# Designing a minibinder against a DUF835 domain-containing protein

The target is a DUF835 domain-containing protein from Candidatus Methanomassiliicoccus intestinalis.

Target sequence: MSGMNKGLFYLFEERVPLRMHQTLRKELGEGRRVLYISKNSPRLLETQLEFEEGLLDARWLSPRPFADCVPPMNLKMFEDVVYEFLQENPDGIIAINGLDVMEMWNSFHPIIDMLSRLRDRINVGNNNMVMSLDPKNFYPPKLEMLESITDEIISSYA

Starting binder: MTVKELIEKFYTIFAKRALEWILELLEEGFISKEQARKMFDELMERKIAEALEDFRENAEDYSEEDEKELEKELKKRVKSIRKKL

Folding the sequences together gives this model.
Amino acid sequence: MSGMNKGLFYLFEERVPLRMHQTLRKELGEGRRVLYISKNSPRLLETQLEFEEGLLDARWLSPRPFADCVPPMNLKMFEDVVYEFLQENPDGIIAINGLDVMEMWNSFHPIIDMLSRLRDRINVGNNNMVMSLDPKNFYPPKLEMLESITDEIISSYA
Amino acid sequence: MTVKELIEKFYTIFAKRALEWILELLEEGFISKEQARKMFDELMERKIAEALEDFRENAEDYSEEDEKELEKELKKRVKSIRKKL
Repeated sequence: MSGMNKGLFYLFEERVPLRMHQTLRKELGEGRRVLYISKNSPRLLETQLEFEEGLLDARWLSPRPFADCVPPMNLKMFEDVVYEFLQENPDGIIAINGLDVMEMWNSFHPIIDMLSRLRDRINVGNNNMVMSLDPKNFYPPKLEMLESITDEIISSYA
Repeated sequence: MTVKELIEKFYTIFAKRALEWILELLEEGFISKEQARKMFDELMERKIAEALEDFRENAEDYSEEDEKELEKELKKRVKSIRKKL
């Protein structure tokens, strides 16, 4: 799919976030701002997305003591960072890569509850939320739980 | 695959990925070797308990003997993975 319908939560099921990054590059090229919370470092993301302006706000899902880090055990901070971005950017995009890292530090249900609240907020406006994960890394009942709160699923698997 | 086999597979994958993540912090010097081991042990203890709960909720023919076998197998796999610390 080359474009996104606004107001939706998209789940990219893929081994690495190639399709999600393709989508993000297109949206960044059209001038949409992106908040990307990732298990990968911001410097790696900047290289992979190859954008020029201050459209990407990259945060590292990590307990490292850096200012651009969101601690993976602090779901409240994760949610607050997202709401602040959404309030400031009425057509901005939330990108997430690292559900497995969040699951290391939290029970799965609190994570799904948070994502469901964010999806509800996404659904009433012109924002998008996108997540990339490898479904082969997740116990199927947990993956089904996540899929039940997504609007669209784009799968690279048969 | 049985529910037991699925749980063994996916929780083993989880343990390996958790170890990789912890090793990154150790190699970068954000945690000590002792802290890495404690972190991994506490995480795996919580995840094995979660796996057993998933088994109790999803098994088609639940038995306590199968649950004990699952716990033993998961602990064995985690112990093997832990050796890299």

All structures and outcomes here are computed predictions, and none has been checked by experiment.

## R17K+R46W

Q: Binder R17, in helix 1, forms a salt bridge with target D100, touches N137 and lies near the like-charged K39. Binder R46, in helix 2, grazes target M104 and W105. Would R17K+R46W be predicted to bind better or worse than the starting design?

A: Worse, so the start remains the current lead. K17 still touches target N137 but loses the salt bridge, while W46 lies against target W105, N106 and S107. Lysine's shorter reach may be the cost, though either mutation could be responsible.

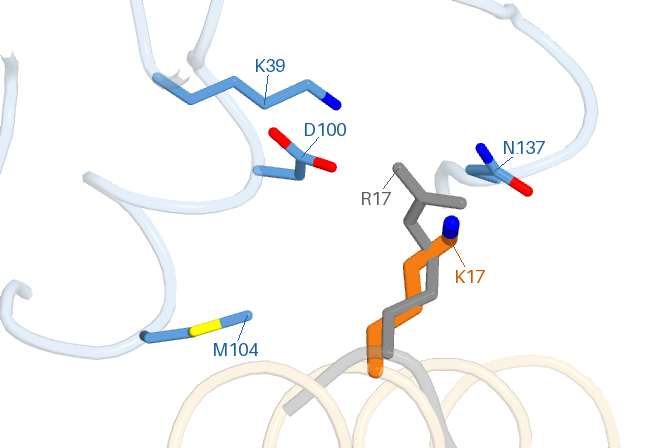
R17K near target K39, D100, M104 and N137, with the old side chain gray, the new one orange and target residues blue. In every panel, a dashed line is a polar contact in that particular model; only those that persist from model to model count as bonds in the text.

## F14L+I31L

Q: Binder F14, in helix 1, rests against target E103 and M104, while I31, in the binder's loop, makes no consistent target contact. Should F14L+I31L be expected to gain binding?

A: Yes, a gain is predicted, and this variant becomes the current lead. L14 keeps only target E103. In helix 2, binder L43 reaches target W105, and binder K47 and E50 gain hydrogen bonds to the target's N106 backbone and S107, respectively. E50 also leaves the like-charged target E103 and loses its salt bridge to K142. The smaller leucine may let helix 2 settle differently, but I31L could contribute too.

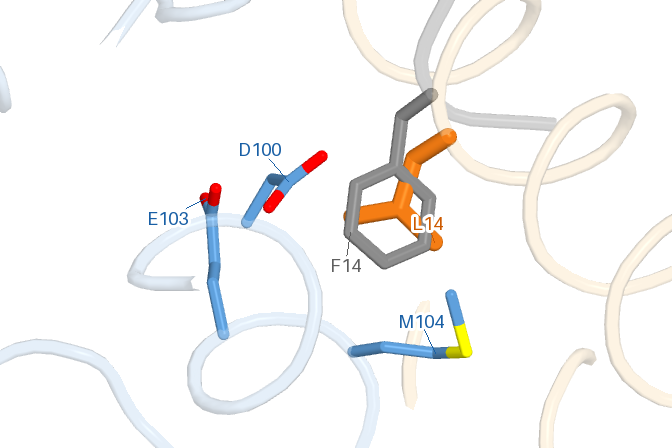
F14L beside target D100, E103 and M104.

## V3I

Q: Binder V3, early in helix 1, only brushes target Y139. True or false: with V3I, the binder is predicted to bind less well than the current lead.

A: True, predicted binding weakens, and V3 stays. Isoleucine engages target Y139 no more firmly, while binder L43 loses target M104 and binder D54 loses a salt bridge to target K142. The extra bulk may nudge the helices, though the local contacts do not explain the result.

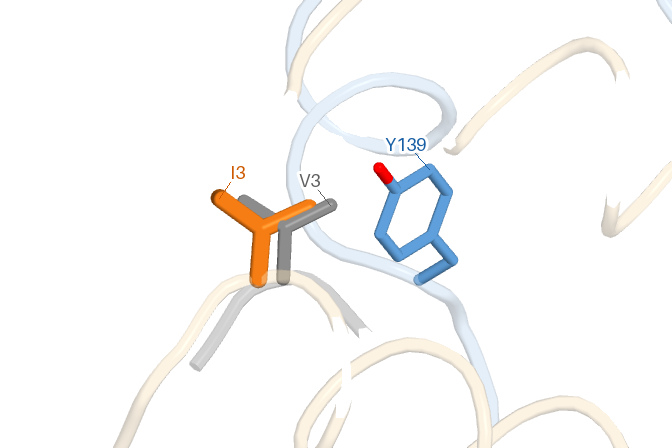
V3I beside target Y139.

## F10E

Q: Binder F10, in helix 1, nestles against target N137, F138, Y139 and P140. Would F10E be predicted to bind better or worse than the current lead?

A: Far worse, and F10 is kept. The variant cannot be placed reliably on the target, so its contacts are unknown. A charged carboxylate is probably a poor substitute for a ring that covers aromatic and proline surfaces, because burying it means stripping away its water.

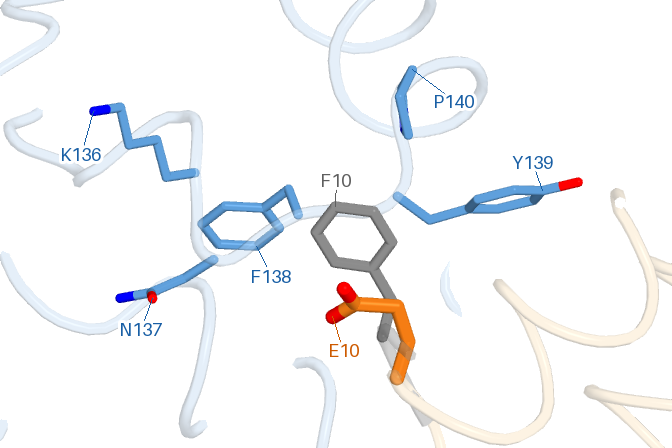
F10E with target K136, N137, F138, Y139 and P140.

## E28D+L43P

Q: Binder E28, at the end of helix 1, forms a salt bridge with target R64. Binder L43, in helix 2, touches target M104 and W105. Should E28D+L43P count as a predicted gain of binding?

A: Yes, modelled binding improves, and both mutations join the current lead. D28 keeps the salt bridge and P43 still touches target W105, although binder W21 loses target M104 and binder E24 loses its bridge to target R64. Proline often bends a helix and might adjust the fit here, but the contacts show no clear cause, and neither mutation is tried alone.

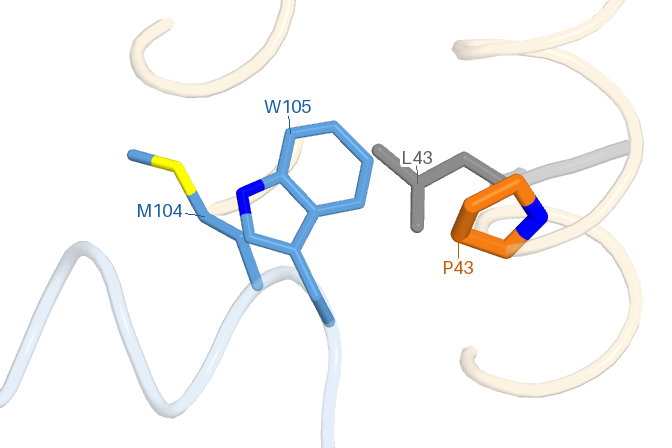
L43P beside target M104 and W105.

## F30Y+K47S

Q: Binder F30, in the loop, lies against target R64 and P65. Binder K47, in helix 2, hydrogen-bonds to the backbone of target E103 and N106 and touches M104. True or false: F30Y+K47S weakens predicted binding relative to the current lead.

A: True, it is predicted to bind less well and is dropped. Y30 keeps the same partners, but S47 has no lasting target contact. Binder R46 gains a hydrogen bond to the target W105 backbone, while binder L6 loses target Y139 and binder D54 loses its bridge to target K142. Serine is probably too short to replace lysine, although Y30 may share the blame.

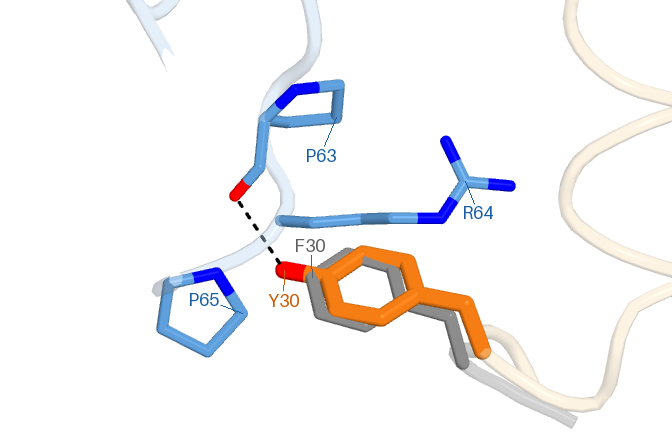
F30Y beside target P63, R64 and P65.

## A18K+M39V

Q: Binder A18, in helix 1, touches target M104, and binder M39, in helix 2, touches target W105. Would A18K+M39V be expected to bind better or worse than the current lead?

A: Worse in the prediction, so neither mutation is kept. K18 contacts target M104 and W105 and hydrogen-bonds to the M104 backbone, and V39 retains target W105. However, binder P43 loses target W105 and binder K47 loses target M104. A long, charged residue may crowd this nonpolar patch, though its effect cannot be separated from that of M39V.

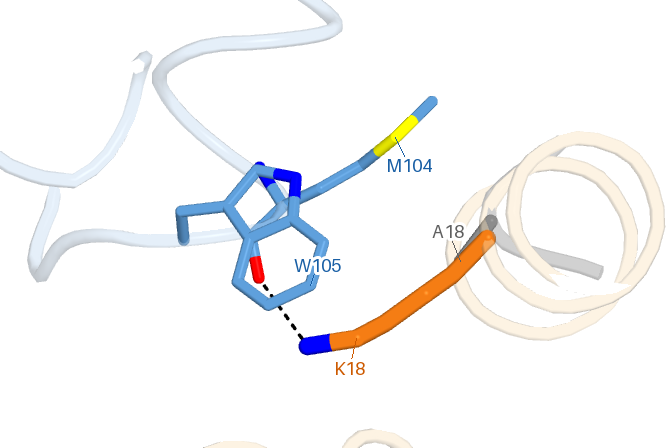
A18K beside target M104 and W105.

## I22L+K47M

Q: Binder I22, in helix 1, leans on target W105, while binder K47 bonds to the backbone of target E103 and N106. Should I22L+K47M be expected to gain binding?

A: No, it is predicted to lose binding, and the current lead stands. L22 still meets target W105, but M47 finds no stable partner. Binder L14 and W21 gain contact with target M104, while binder D54 loses its bridge to target K142. A likely cause is that methionine's side chain cannot donate lysine's hydrogen bonds, though I22L may also matter.

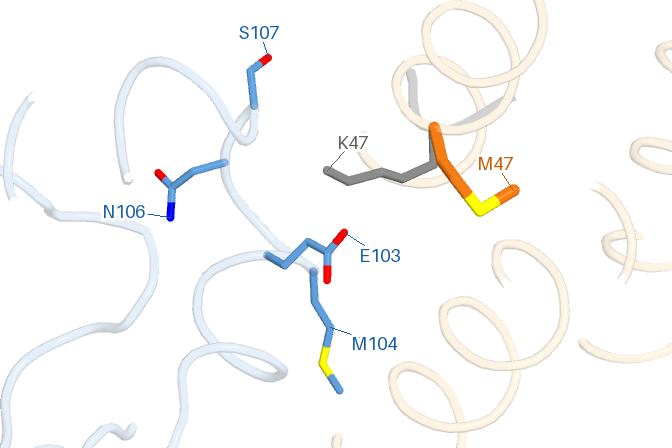
K47M with target E103, M104, N106 and S107.

## D28Y

Q: Binder D28 pairs its negative charge with target R64. True or false: with D28Y, predicted binding falls below that of the current lead.

A: True, and by a large margin, so D28 stays. Y28 lies against target W60 instead. Binder F30 trades target P65 for W60 and gains a backbone hydrogen bond to target R64, while binder L25 loses that arginine. The salt bridge probably holds this end of the binder in register, which a bulky, neutral ring seems unable to do.

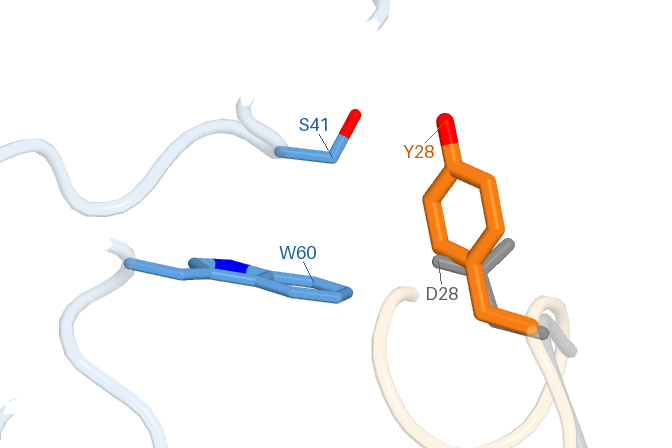
D28Y near target S41 and W60, with the old binder overlaid on the new pose.

## D28P+E50M

Q: Binder D28 bridges to target R64, whereas binder E50, in helix 2, now only skims target N106, S107 and K142. Would D28P+E50M be predicted to bind better or worse than the current lead?

A: Far worse, and the variant is set aside. M50 rests against target S107, but P28 makes no persistent target contact. Binder L25 and F30 shift toward target W60, losing R64 and P65, respectively. The resemblance to D28Y suggests that losing the acid matters, although E50M could add to the damage.

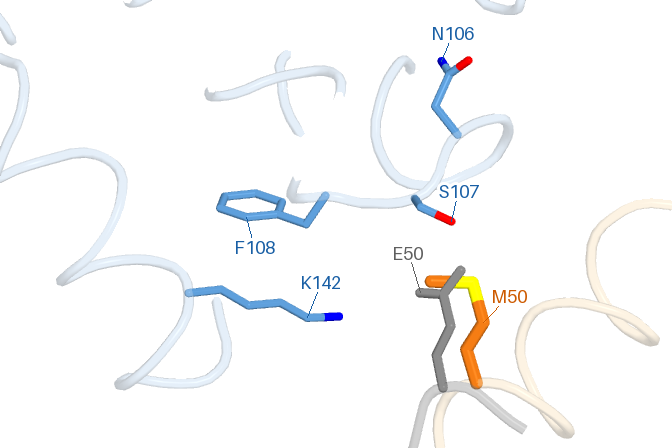
E50M with target N106, S107, F108 and K142.

## L14D+I22H

Q: In helix 1, binder L14 touches target E103 and binder I22 touches target W105. Should L14D+I22H count as a predicted gain of binding?

A: No, the predicted loss is large, and neither mutation is kept. The binder shifts on the target: D14 touches and hydrogen-bonds to target Y139, H22 only grazes target M104 and W105, and binder L6 and I7 lose target Y139. Aspartate may be repelled by target E103, and histidine may suit the nonpolar patch poorly. Either could drive the shift.

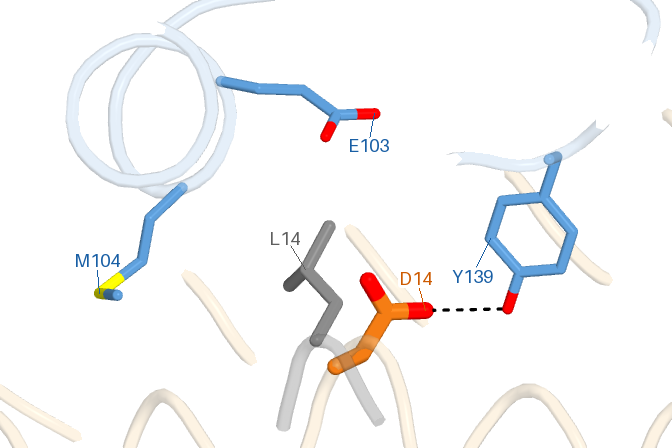
L14D with target E103, M104 and Y139.

## K47M

Q: Binder K47 touches target M104 and hydrogen-bonds to the backbone of target E103 and N106. True or false: with K47M alone, the binder is expected to bind less well than the current lead.

A: True, modelled binding weakens, and K47 stays. M47 again fails to hold the target, and binder D54 loses its bridge to target K142, although binder I13 gains target N137 and binder W21 gains target M104. With the mutation isolated, the likely lesson is that this position needs lysine's charged, hydrogen-bonding tip as well as its length.

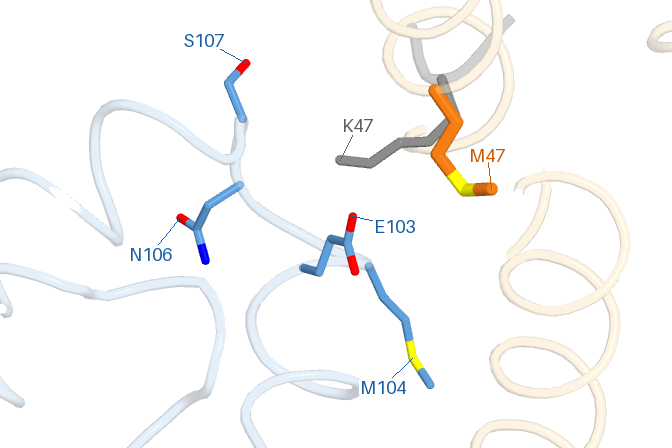
K47M beside target E103, M104, N106 and S107.

## R17Q+K47R

Q: Binder R17 bridges to target D100 and touches N137, while binder K47 reaches the backbone of target E103 and N106. Would R17Q+K47R be predicted to bind better or worse than the current lead?

A: Worse, so the current lead is unchanged. Q17 only brushes target D100, M104 and N137, and R47 bonds to the backbone of target M104 instead. Binder D54 again loses its bridge to target K142. Positive charge alone may not suffice at position 47, but the lost charge at position 17 could equally explain the result.

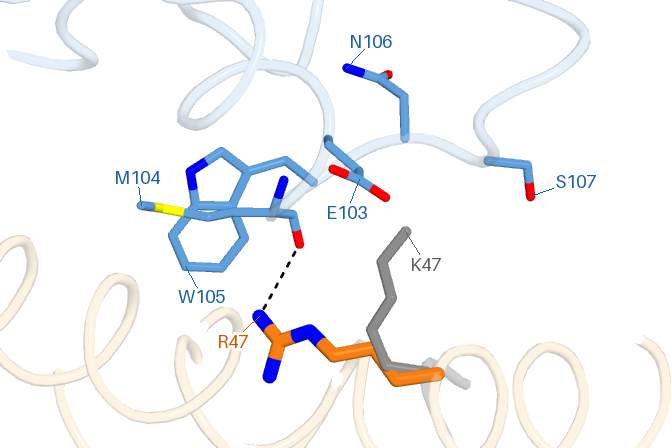
K47R with target E103, M104, W105, N106 and S107.

## I13M

Q: Binder I13, in helix 1, makes only glancing contact with target K136 and N137. Should I13M be expected to gain binding?

A: Yes, it gains predicted binding and joins the current lead. M13 settles against target N137. The longer, unbranched side chain probably spans a gap that isoleucine leaves open, without disturbing its neighbors.

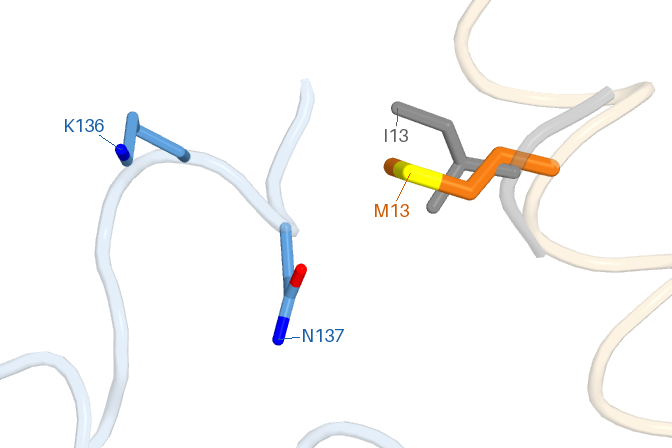
I13M beside target K136 and N137.

## L6V+N58Y

Q: Binder L6, in helix 1, rests on target Y139, and binder N58, in helix 2, skims target Y139 and P141. True or false: L6V+N58Y is predicted to bind less well than the current lead.

A: True, far less well, and it is dropped. Y58 meets target P141, but V6 no longer holds the target. Binder M1 and K9 gain contacts nearby, while binder I7 loses target Y139 and binder F10 loses target N137 and F138. Either the shorter valine or the bulkier tyrosine may upset the fit around F10.

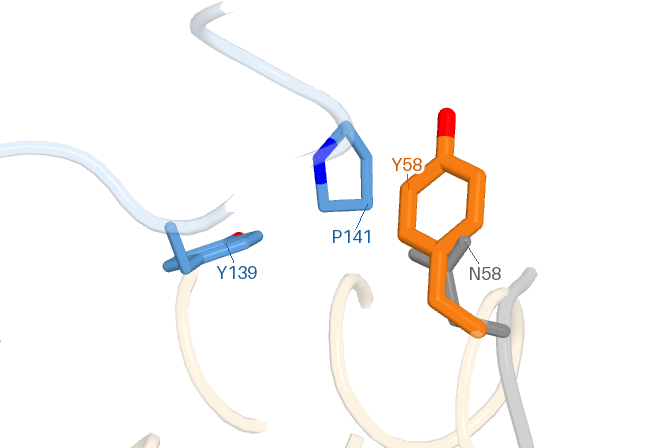
N58Y beside target Y139 and P141.

## What this target wants from a binder

The best design carries I13M+F14L+E28D+I31L+L43P and is predicted to bind far better than the start, with a confidently modelled interface.

Final binder: MTVKELIEKFYTMLAKRALEWILELLEDGFLSKEQARKMFDEPMERKIAEALEDFRENAEDYSEEDEKELEKELKKRVKSIRKKL

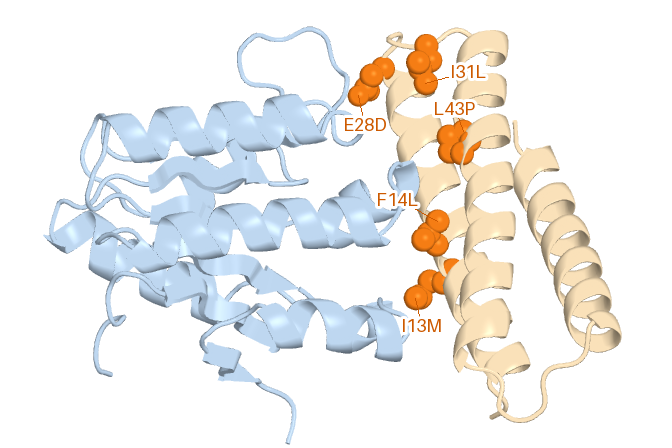
The final complex, with the target pale blue, the binder pale orange and side chains that differ from the start as orange spheres.

The predictions favor nonpolar cover for target N137 through P140, centered on an aromatic binder F10 and flanked by L6, I7 and a flexible M13. Around target E103, M104 and W105, they favor a hydrophobic face of binder L14, a small A18, W21, I22, M39 and P43. Of the retained mutations, only I13M shows its benefit alone.

At the edges, the predictions favor an acid at binder position 28 facing target R64, with nonpolar binder L25 and F30 alongside. Lysine is favored at binder position 47 for the backbone of target E103 and N106, and the binder acids E50 and D54 pair with target K142. Binder R17 also seems worth keeping, though it is only replaced in double mutants and its bridge to target D100 is absent from the final model.

The predictions argue against putting charge on the nonpolar face, most clearly at binder position 10 and possibly at 14 and 18, against removing the acid at 28, and against replacing K47. They also disfavor bulky additions that make a new contact while displacing established ones.